# Minibinder design against a helix-turn-helix protein from Mycobacteriales

Target sequence: MSQQYGHAHAARPIAPPQRAARRAPINSEELNELPTIKGRDEAVAFVKDRLGVPMTPTRMRAAIERRELPVFKISGANYLTEKDLYLWILSLATPSKGGAA

Starting binder: GGASSASARLRRKLRQAEEFLKFLQEQLRRQRRRQQARQQQQQQEQDDEDRDALAQEIRDIQNLIERAQRRERSLRRALRRLA

The predicted pose of the binder on its target:
Amino acid sequence: MSQQYGHAHAARPIAPPQRAARRAPINSEELNELPTIKGRDEAVAFVKDRLGVPMTPTRMRAAIERRELPVFKISGANYLTEKDLYLWILSLATPSKGGAA
Amino acid sequence: GGASSASARLRRKLRQAEEFLKFLQEQLRRQRRRQQARQQQQQQEQDDEDRDALAQEIRDIQNLIERAQRRERSLRRALRRLA
Repeated sequence: MSQQYGHAHAARPIAPPQRAARRAPINSEELNELPTIKGRDEAVAFVKDRLGVPMTPTRMRAAIERRELPVFKISGANYLTEKDLYLWILSLATPSKGGAA
Repeated sequence: GGASSASARLRRKLRQAEEFLKFLQEQLRRQRRRQQARQQQQQQEQDDEDRDALAQEIRDIQNLIERAQRRERSLRRALRRLA
């Protein structure tokens, strides 16, 4: 139970989200930078399977239509990059305005 | 990390880039055939808008091809440094 330290302590190893099974770190250098992900359904699968984040097709479609992330049009279909999807997910977890602080 | 795992990752990325380039070249050839067919049939104002949209699709594919080629060269250079 080591604790409940109210104050940071050099040893906090007990709270083991270290390589936490739940949030494995994503090495963004491994993500594809070319827009190989075709459309909403492949993007949802990537976000769920590779990033481990729940995603609905409706939310993904809205993001594409609102241009919340870069979208590449190839022969009438929308394509996305793995790296842009990752950055987009990070932006949802962070207040959009931490710029000043 | 280690050279072996970095090399495997770079080879996978290179293969992905090569396959994407092949896909883009097929799409470009397809859109250029559509463009040629439209040029053989003179059309009214509606066809001018369709022609502009098709021209934009071709430019977008060309830009992606250049980007993918640049990535391919970068990956090949990185693989040579590991060898």

All structures and outcomes here are computed predictions, not experimental measurements.

## L24->I / I61->P

Binder L24 rests against target I74, and binder I61 grazes target I74 and S75. With this pair, predicted binding gets worse than the starting design's, and the model cannot place the binder reliably. Proline probably disrupts helix 2, though it is not tested alone.

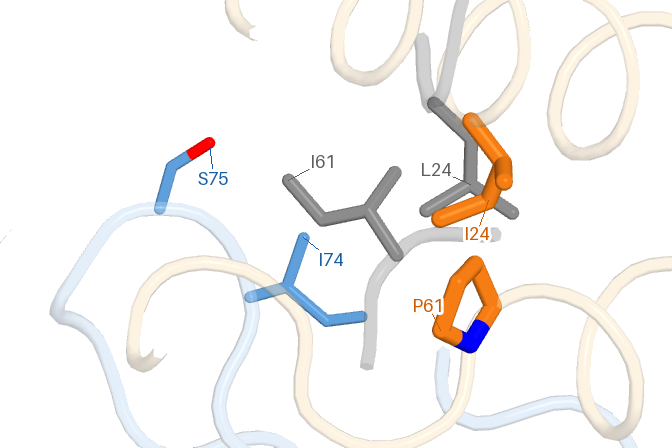
L24->I / I61->P near target I74 and S75, with old side chains gray, new ones orange and target residues blue. Only one of the repeated predictions is pictured each time, with dashes for its possible hydrogen bonds; the text goes by what most predictions agree on, which may be fewer bonds.

## R9->K / F23->M

Binder R9 forms a salt bridge with target E30, while binder F23 lies against target I74 and Y79. The computed outcome is negative against the starting design, with no dependable docking. Lysine keeps the charge and methionine stays hydrophobic, so arginine's reach or the ring's shape may matter.

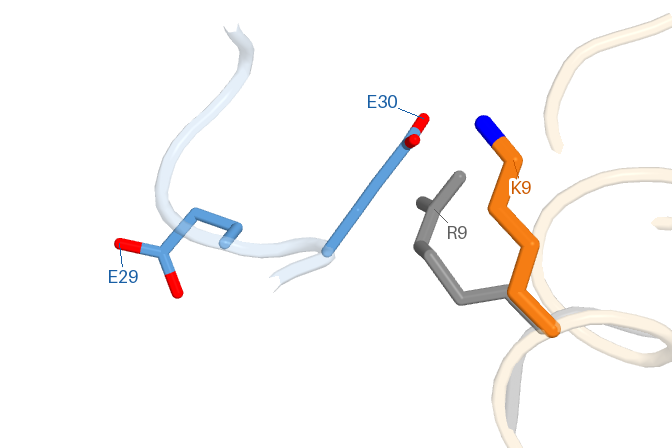
R9->K near target E29 and E30, overlaid on the earlier pose.

## R12->H / L24->V

Binder R12 brushes target E30, and binder L24 contacts target I74. Carrying these substitutions, the binder is predicted to bind about like the starting design, which stays the current lead. H12 has no lasting contact, V24 only skims target I74, and binder K13 loses its hydrogen bond to the target L31 backbone. These contacts appear to tolerate some loosening.

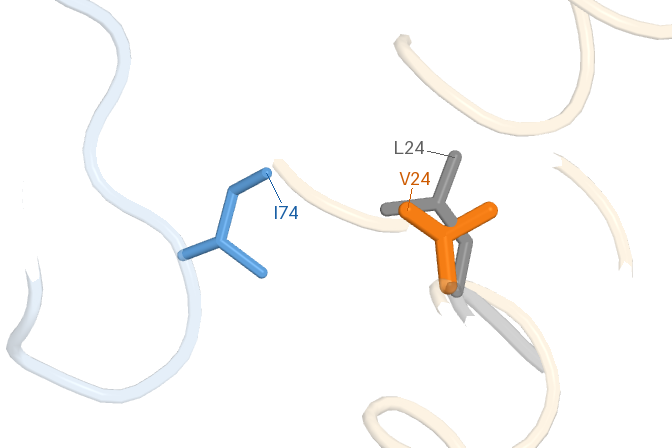
L24->V beside target I74.

## L64->Y / R71->Y

Binder L64 sits against target P35, F72 and I74, and binder R71 against target L34. The binding outlook is likely positive, and this variant becomes the current lead.

Y64 gives up target P35, keeps F72 and I74, and hydrogen-bonds to the K73 backbone. Y71 covers target E33 and L34. Binder R9 adds a salt bridge to target E29, while binder Q27 and A68 lose hold of target I74 and L34, respectively. Tyrosine plausibly suits this surface because its ring covers hydrophobic side chains while its hydroxyl can reach polar groups. Either substitution could be responsible.

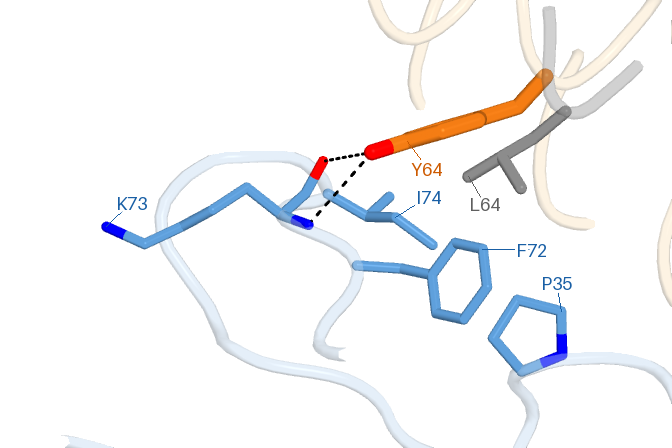
L64->Y among target P35, F72, K73 and I74.

## Q27->H / A68->T / S74->R

Binder Q27 hydrogen-bonds to target S75, while binder A68 and S74 have no persistent contact. According to the model, the combination likely enhances binding, and it is carried forward. H27 keeps the hydrogen bond and also lays its ring against target S75. T68 just reaches target L34, and R74 stays free. The closer fit at position 27 is a possible explanation.

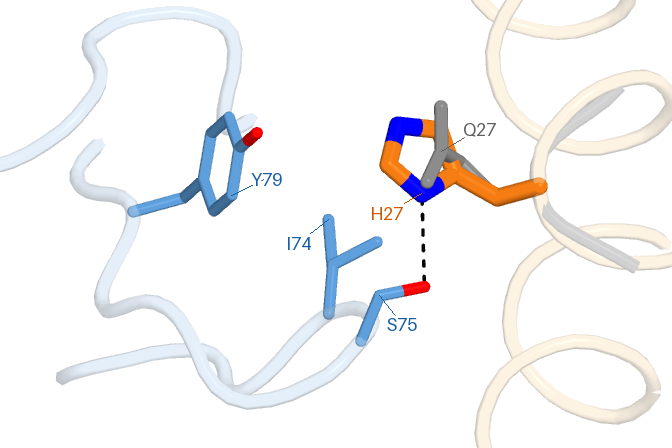
Q27->H beside target I74, S75 and Y79.

## R30->G / E57->N

Binder R30 makes no lasting contact, and binder E57 skims target S75 and G76. Predicted binding gets better, so both substitutions stay. N57 settles against target S75, binder H27 keeps only its hydrogen bond there, and G30 remains off the interface. A short, neutral amide may suit this small polar loop better than a carboxylate.

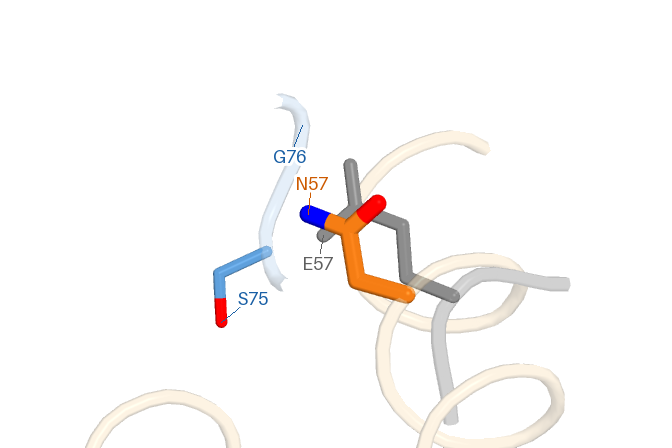
E57->N beside target S75 and G76.

## Q46->A / R67->Q / A83->Q

Of these binder residues, only R67 reaches the target, lightly touching F72. The computed outcome is positive, making this the current lead. None of the new residues holds a contact, although binder H27 again leans on target S75. The contacts do not clearly explain the gain.

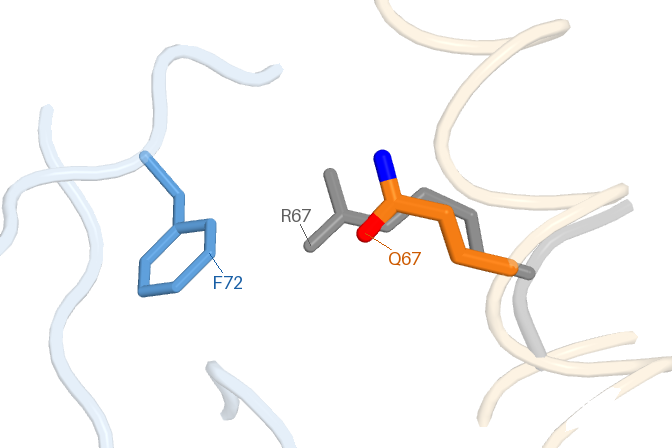
R67->Q near target F72.

## R9->K / Q31->S / Y71->N

Binder R9 pairs with target E29 and E30, binder Q31 hydrogen-bonds to target S75, and binder Y71 covers target E33 and L34. This variant is predicted to bind far worse than the current lead, and its placement is uncertain. Each replacement is smaller, which may loosen both ends of the interface together.

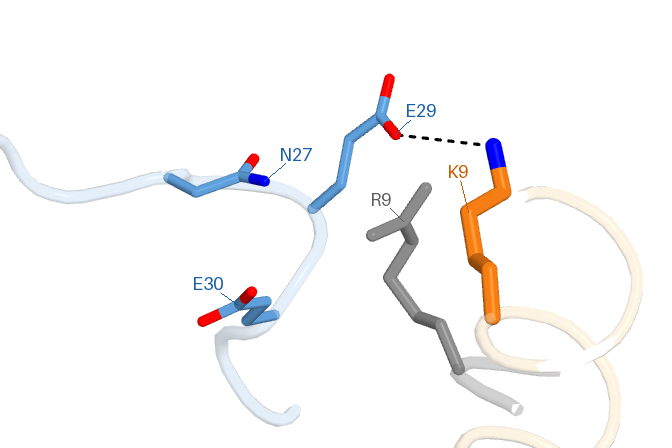
R9->K near target N27, E29 and E30.

## A17->S / H27->W / Y71->H

Binder A17 grazes target L34, binder H27 hydrogen-bonds to target S75, and binder Y71 lies on target E33 and L34. The predicted outlook is strongly negative, with no reliable complex. Tryptophan may crowd the target's S75 loop, while serine and histidine offer less hydrophobic surface to target L34.

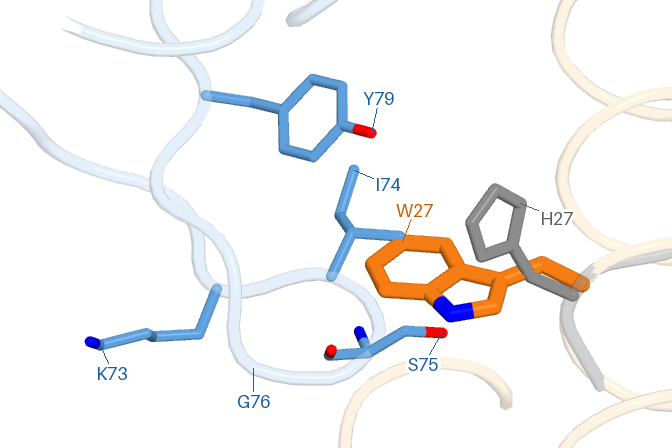
H27->W near target K73, I74, S75, G76 and Y79, overlaid on the earlier pose.

## F20->Y / Y71->V

Binder F20 nestles among target L34, P35, T36 and I74, and binder Y71 meets target E33 and L34. The model indicates that the pair likely diminishes binding sharply. Y20 keeps its other partners but loses target T36, V71 holds no contact, and binder R12 replaces R9 in lying against target E30. The added hydroxyl may fit this patch poorly, or valine may be too short to reach the target.

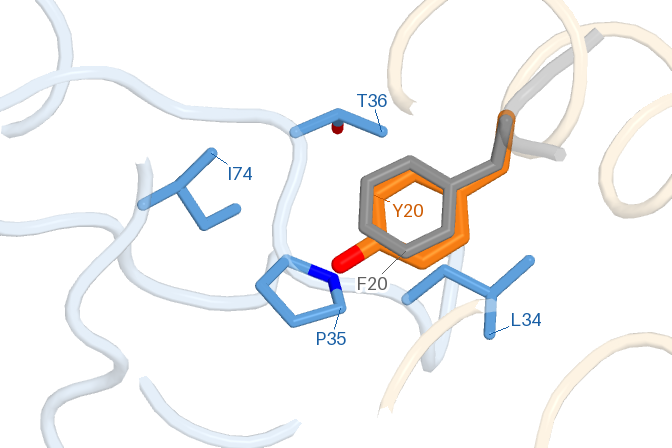
F20->Y among target L34, P35, T36 and I74.

## F20->N / N57->F / Y64->N

Binder F20 covers the target's L34 and I74 patch, and binder N57 touches target S75. Binder Y64 contacts target F72, I74 and the K73 backbone. Predicted binding gets far worse, and no trustworthy arrangement emerges. Replacing both rings with small amides probably strips the hydrophobic core, and F57 may be too bulky for the loop.

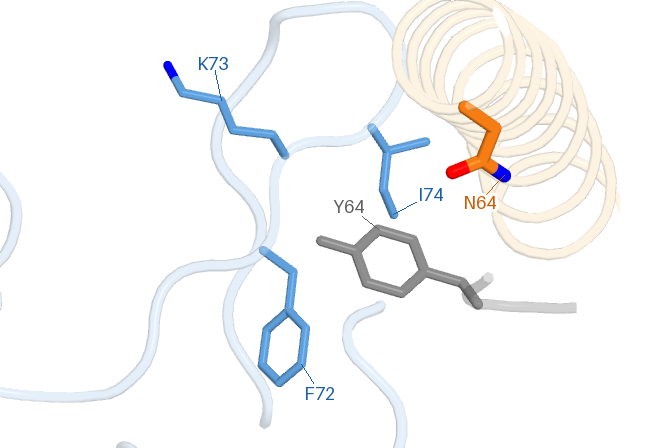
Y64->N near target F72, K73 and I74, overlaid on the earlier pose.

## Q16->H / H27->W / Y64->A

Binder Q16 rests on target N32, binder H27 on target S75, and binder Y64 on the target's F72 to I74 strand. The computed outcome is heavily negative, with the docking unresolved. Alanine can supply neither tyrosine's ring nor its hydroxyl, and W27 may again crowd the loop. The effect of H16 cannot be separated out.

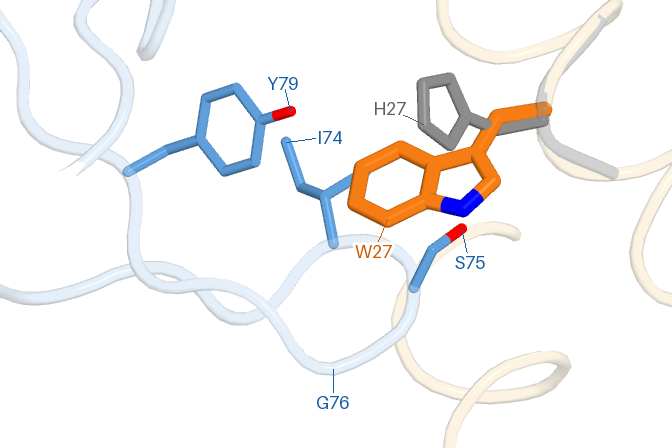
H27->W near target I74, S75, G76 and Y79, overlaid on the earlier pose.

## F20->Q / I61->Y

Binder F20 contacts target L34, P35, T36 and I74, while binder I61 only brushes target I74 and S75. Carrying this pair, the binder is expected to bind far worse and cannot be positioned with confidence. Glutamine likely covers the hydrophobic patch poorly, and tyrosine may not fit at 61.

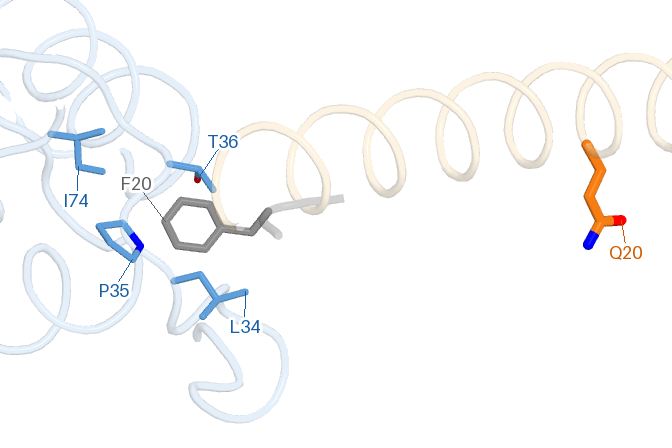
F20->Q near target L34, P35, T36 and I74, overlaid on the earlier pose.

## Q31->Y / I61->Y / Y71->F

Binder Q31 hydrogen-bonds to target S75, binder I61 skims target I74 and S75, and binder Y71 covers target E33 and L34. The outlook for binding is likely very negative, and the model finds no convincing complex. F71 loses only a hydroxyl, so crowding by new rings around target S75 is a plausible, though unisolated, cause.

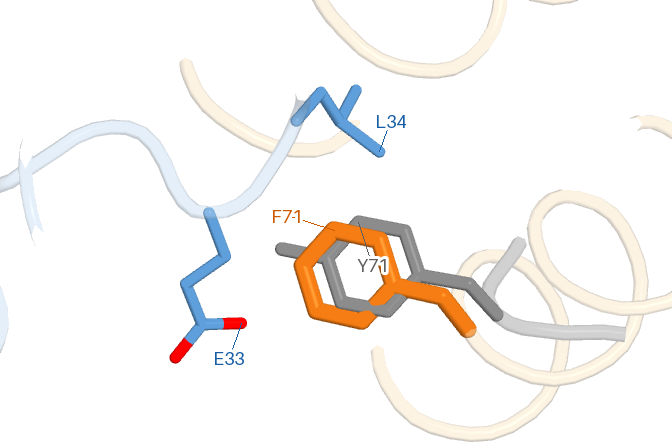
Y71->F beside target E33 and L34.

## Q16->V / F20->R

Binder Q16 touches target N32, and binder F20 occupies the patch between target L34 and I74. By the model's account, binding likely drops steeply, and the binder's position is uncertain. Arginine would put a charge on a largely nonpolar surface, and valine is a poor match for the amide of target N32.

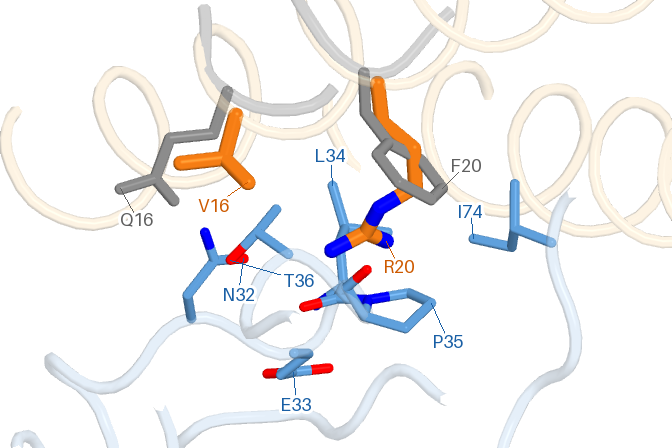
Q16->V / F20->R near target N32 through T36 and I74, overlaid on the earlier pose.

## S4->P / Q41->M

Neither binder S4 nor Q41 has a persistent target contact. Predicted binding gets better, and this variant becomes the current lead. P4 grazes target E30, M41 stays clear, and binder R12 gains a hydrogen bond to the target E30 backbone. Proline in the loop before helix 1 may steady that end of the binder.

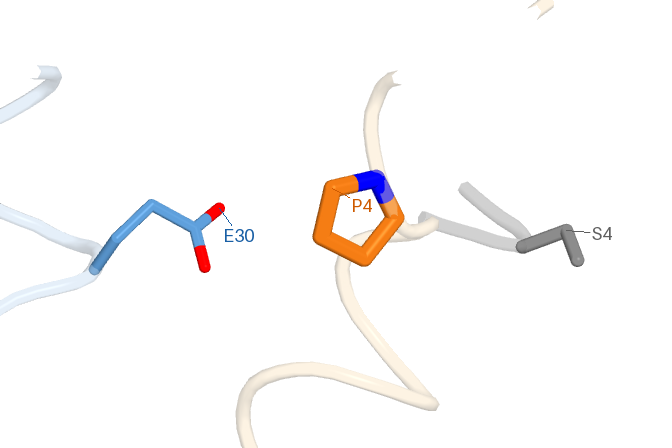
S4->P near target E30, with the old binder overlaid on the new pose.

## R9->L / Q31->F / T68->W

Binder R9 forms salt bridges with target E29 and E30, binder Q31 lies against target S75, and binder T68 brushes target L34. The computed outcome is strongly negative against the current lead, with no reliable placement. Leucine cannot pair with the glutamates, and the new rings may be too large for their sites.

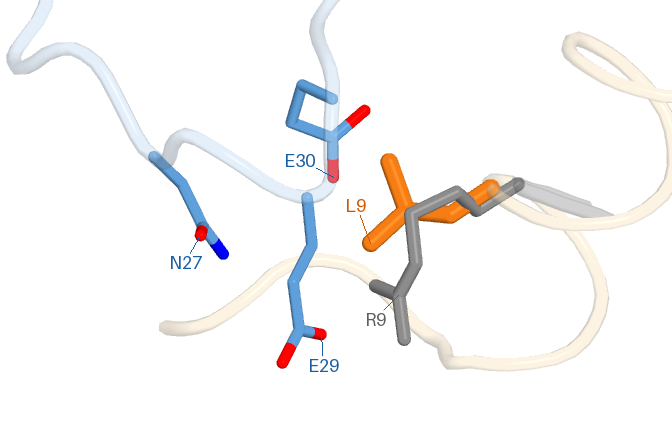
R9->L near target N27, E29 and E30, overlaid on the earlier pose.

## Q42->G / R81->A

Binder Q42, in a loop, and R81, late in helix 2, make no steady contact with the target. Carrying both substitutions, the binder is predicted to bind better, and they are kept. Neither new residue engages the target, and binder Y71 stops lying against target E33. The contacts do not account for the improvement.

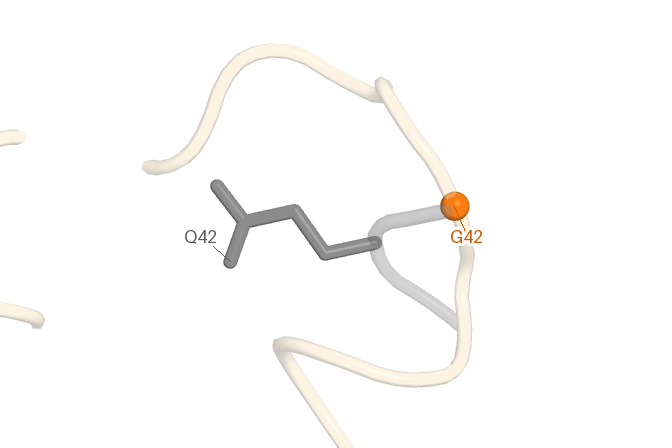
Q42->G, with no target residue close enough to be drawn.

## Final design

Best sequence: GGAPSASARLRRKLRQAEEFLKFLQEHLRGQRRRQQARQQMGQQEADDEDRDALAQNIRDIQNYIEQTQRYERRLRRALRALQ

This design carries S4->P / Q27->H / R30->G / Q41->M / Q42->G / Q46->A / E57->N / L64->Y / R67->Q / A68->T / R71->Y / S74->R / R81->A / A83->Q. It is predicted to bind far better than the start, with a confidently modelled interface.

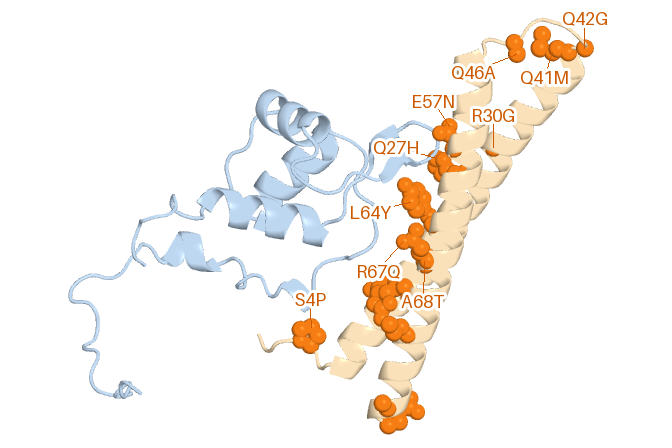
The final complex, with the target pale blue, the binder pale orange and side chains that differ from the start as orange spheres.

## What the target wants

The predictions favor a hydrophobic center, with binder F20 on target L34, P35, T36 and I74, supported by binder F23 and L24. Tyrosines suit helix 2: Y64 lies along target F72 to I74 and hydrogen-bonds to the K73 backbone, while Y71 covers target L34 and finally hydrogen-bonds to target E33.

At the acidic edge, they favor long, basic side chains. Binder R9 and R12 pair with target E29 and E30, respectively, and binder K13 hydrogen-bonds to the nearby backbone. Polar residues of modest size suit the loops, with binder Q16 at target N32 and binder H27, Q31 and N57 around target S75.

The predictions disfavor polar or charged groups at binder position 20, replacing R9 or either tyrosine, bulky aromatics crowding target S75, and proline within helix 2. Every substitution comes in a group, so these preferences are inferred from combinations.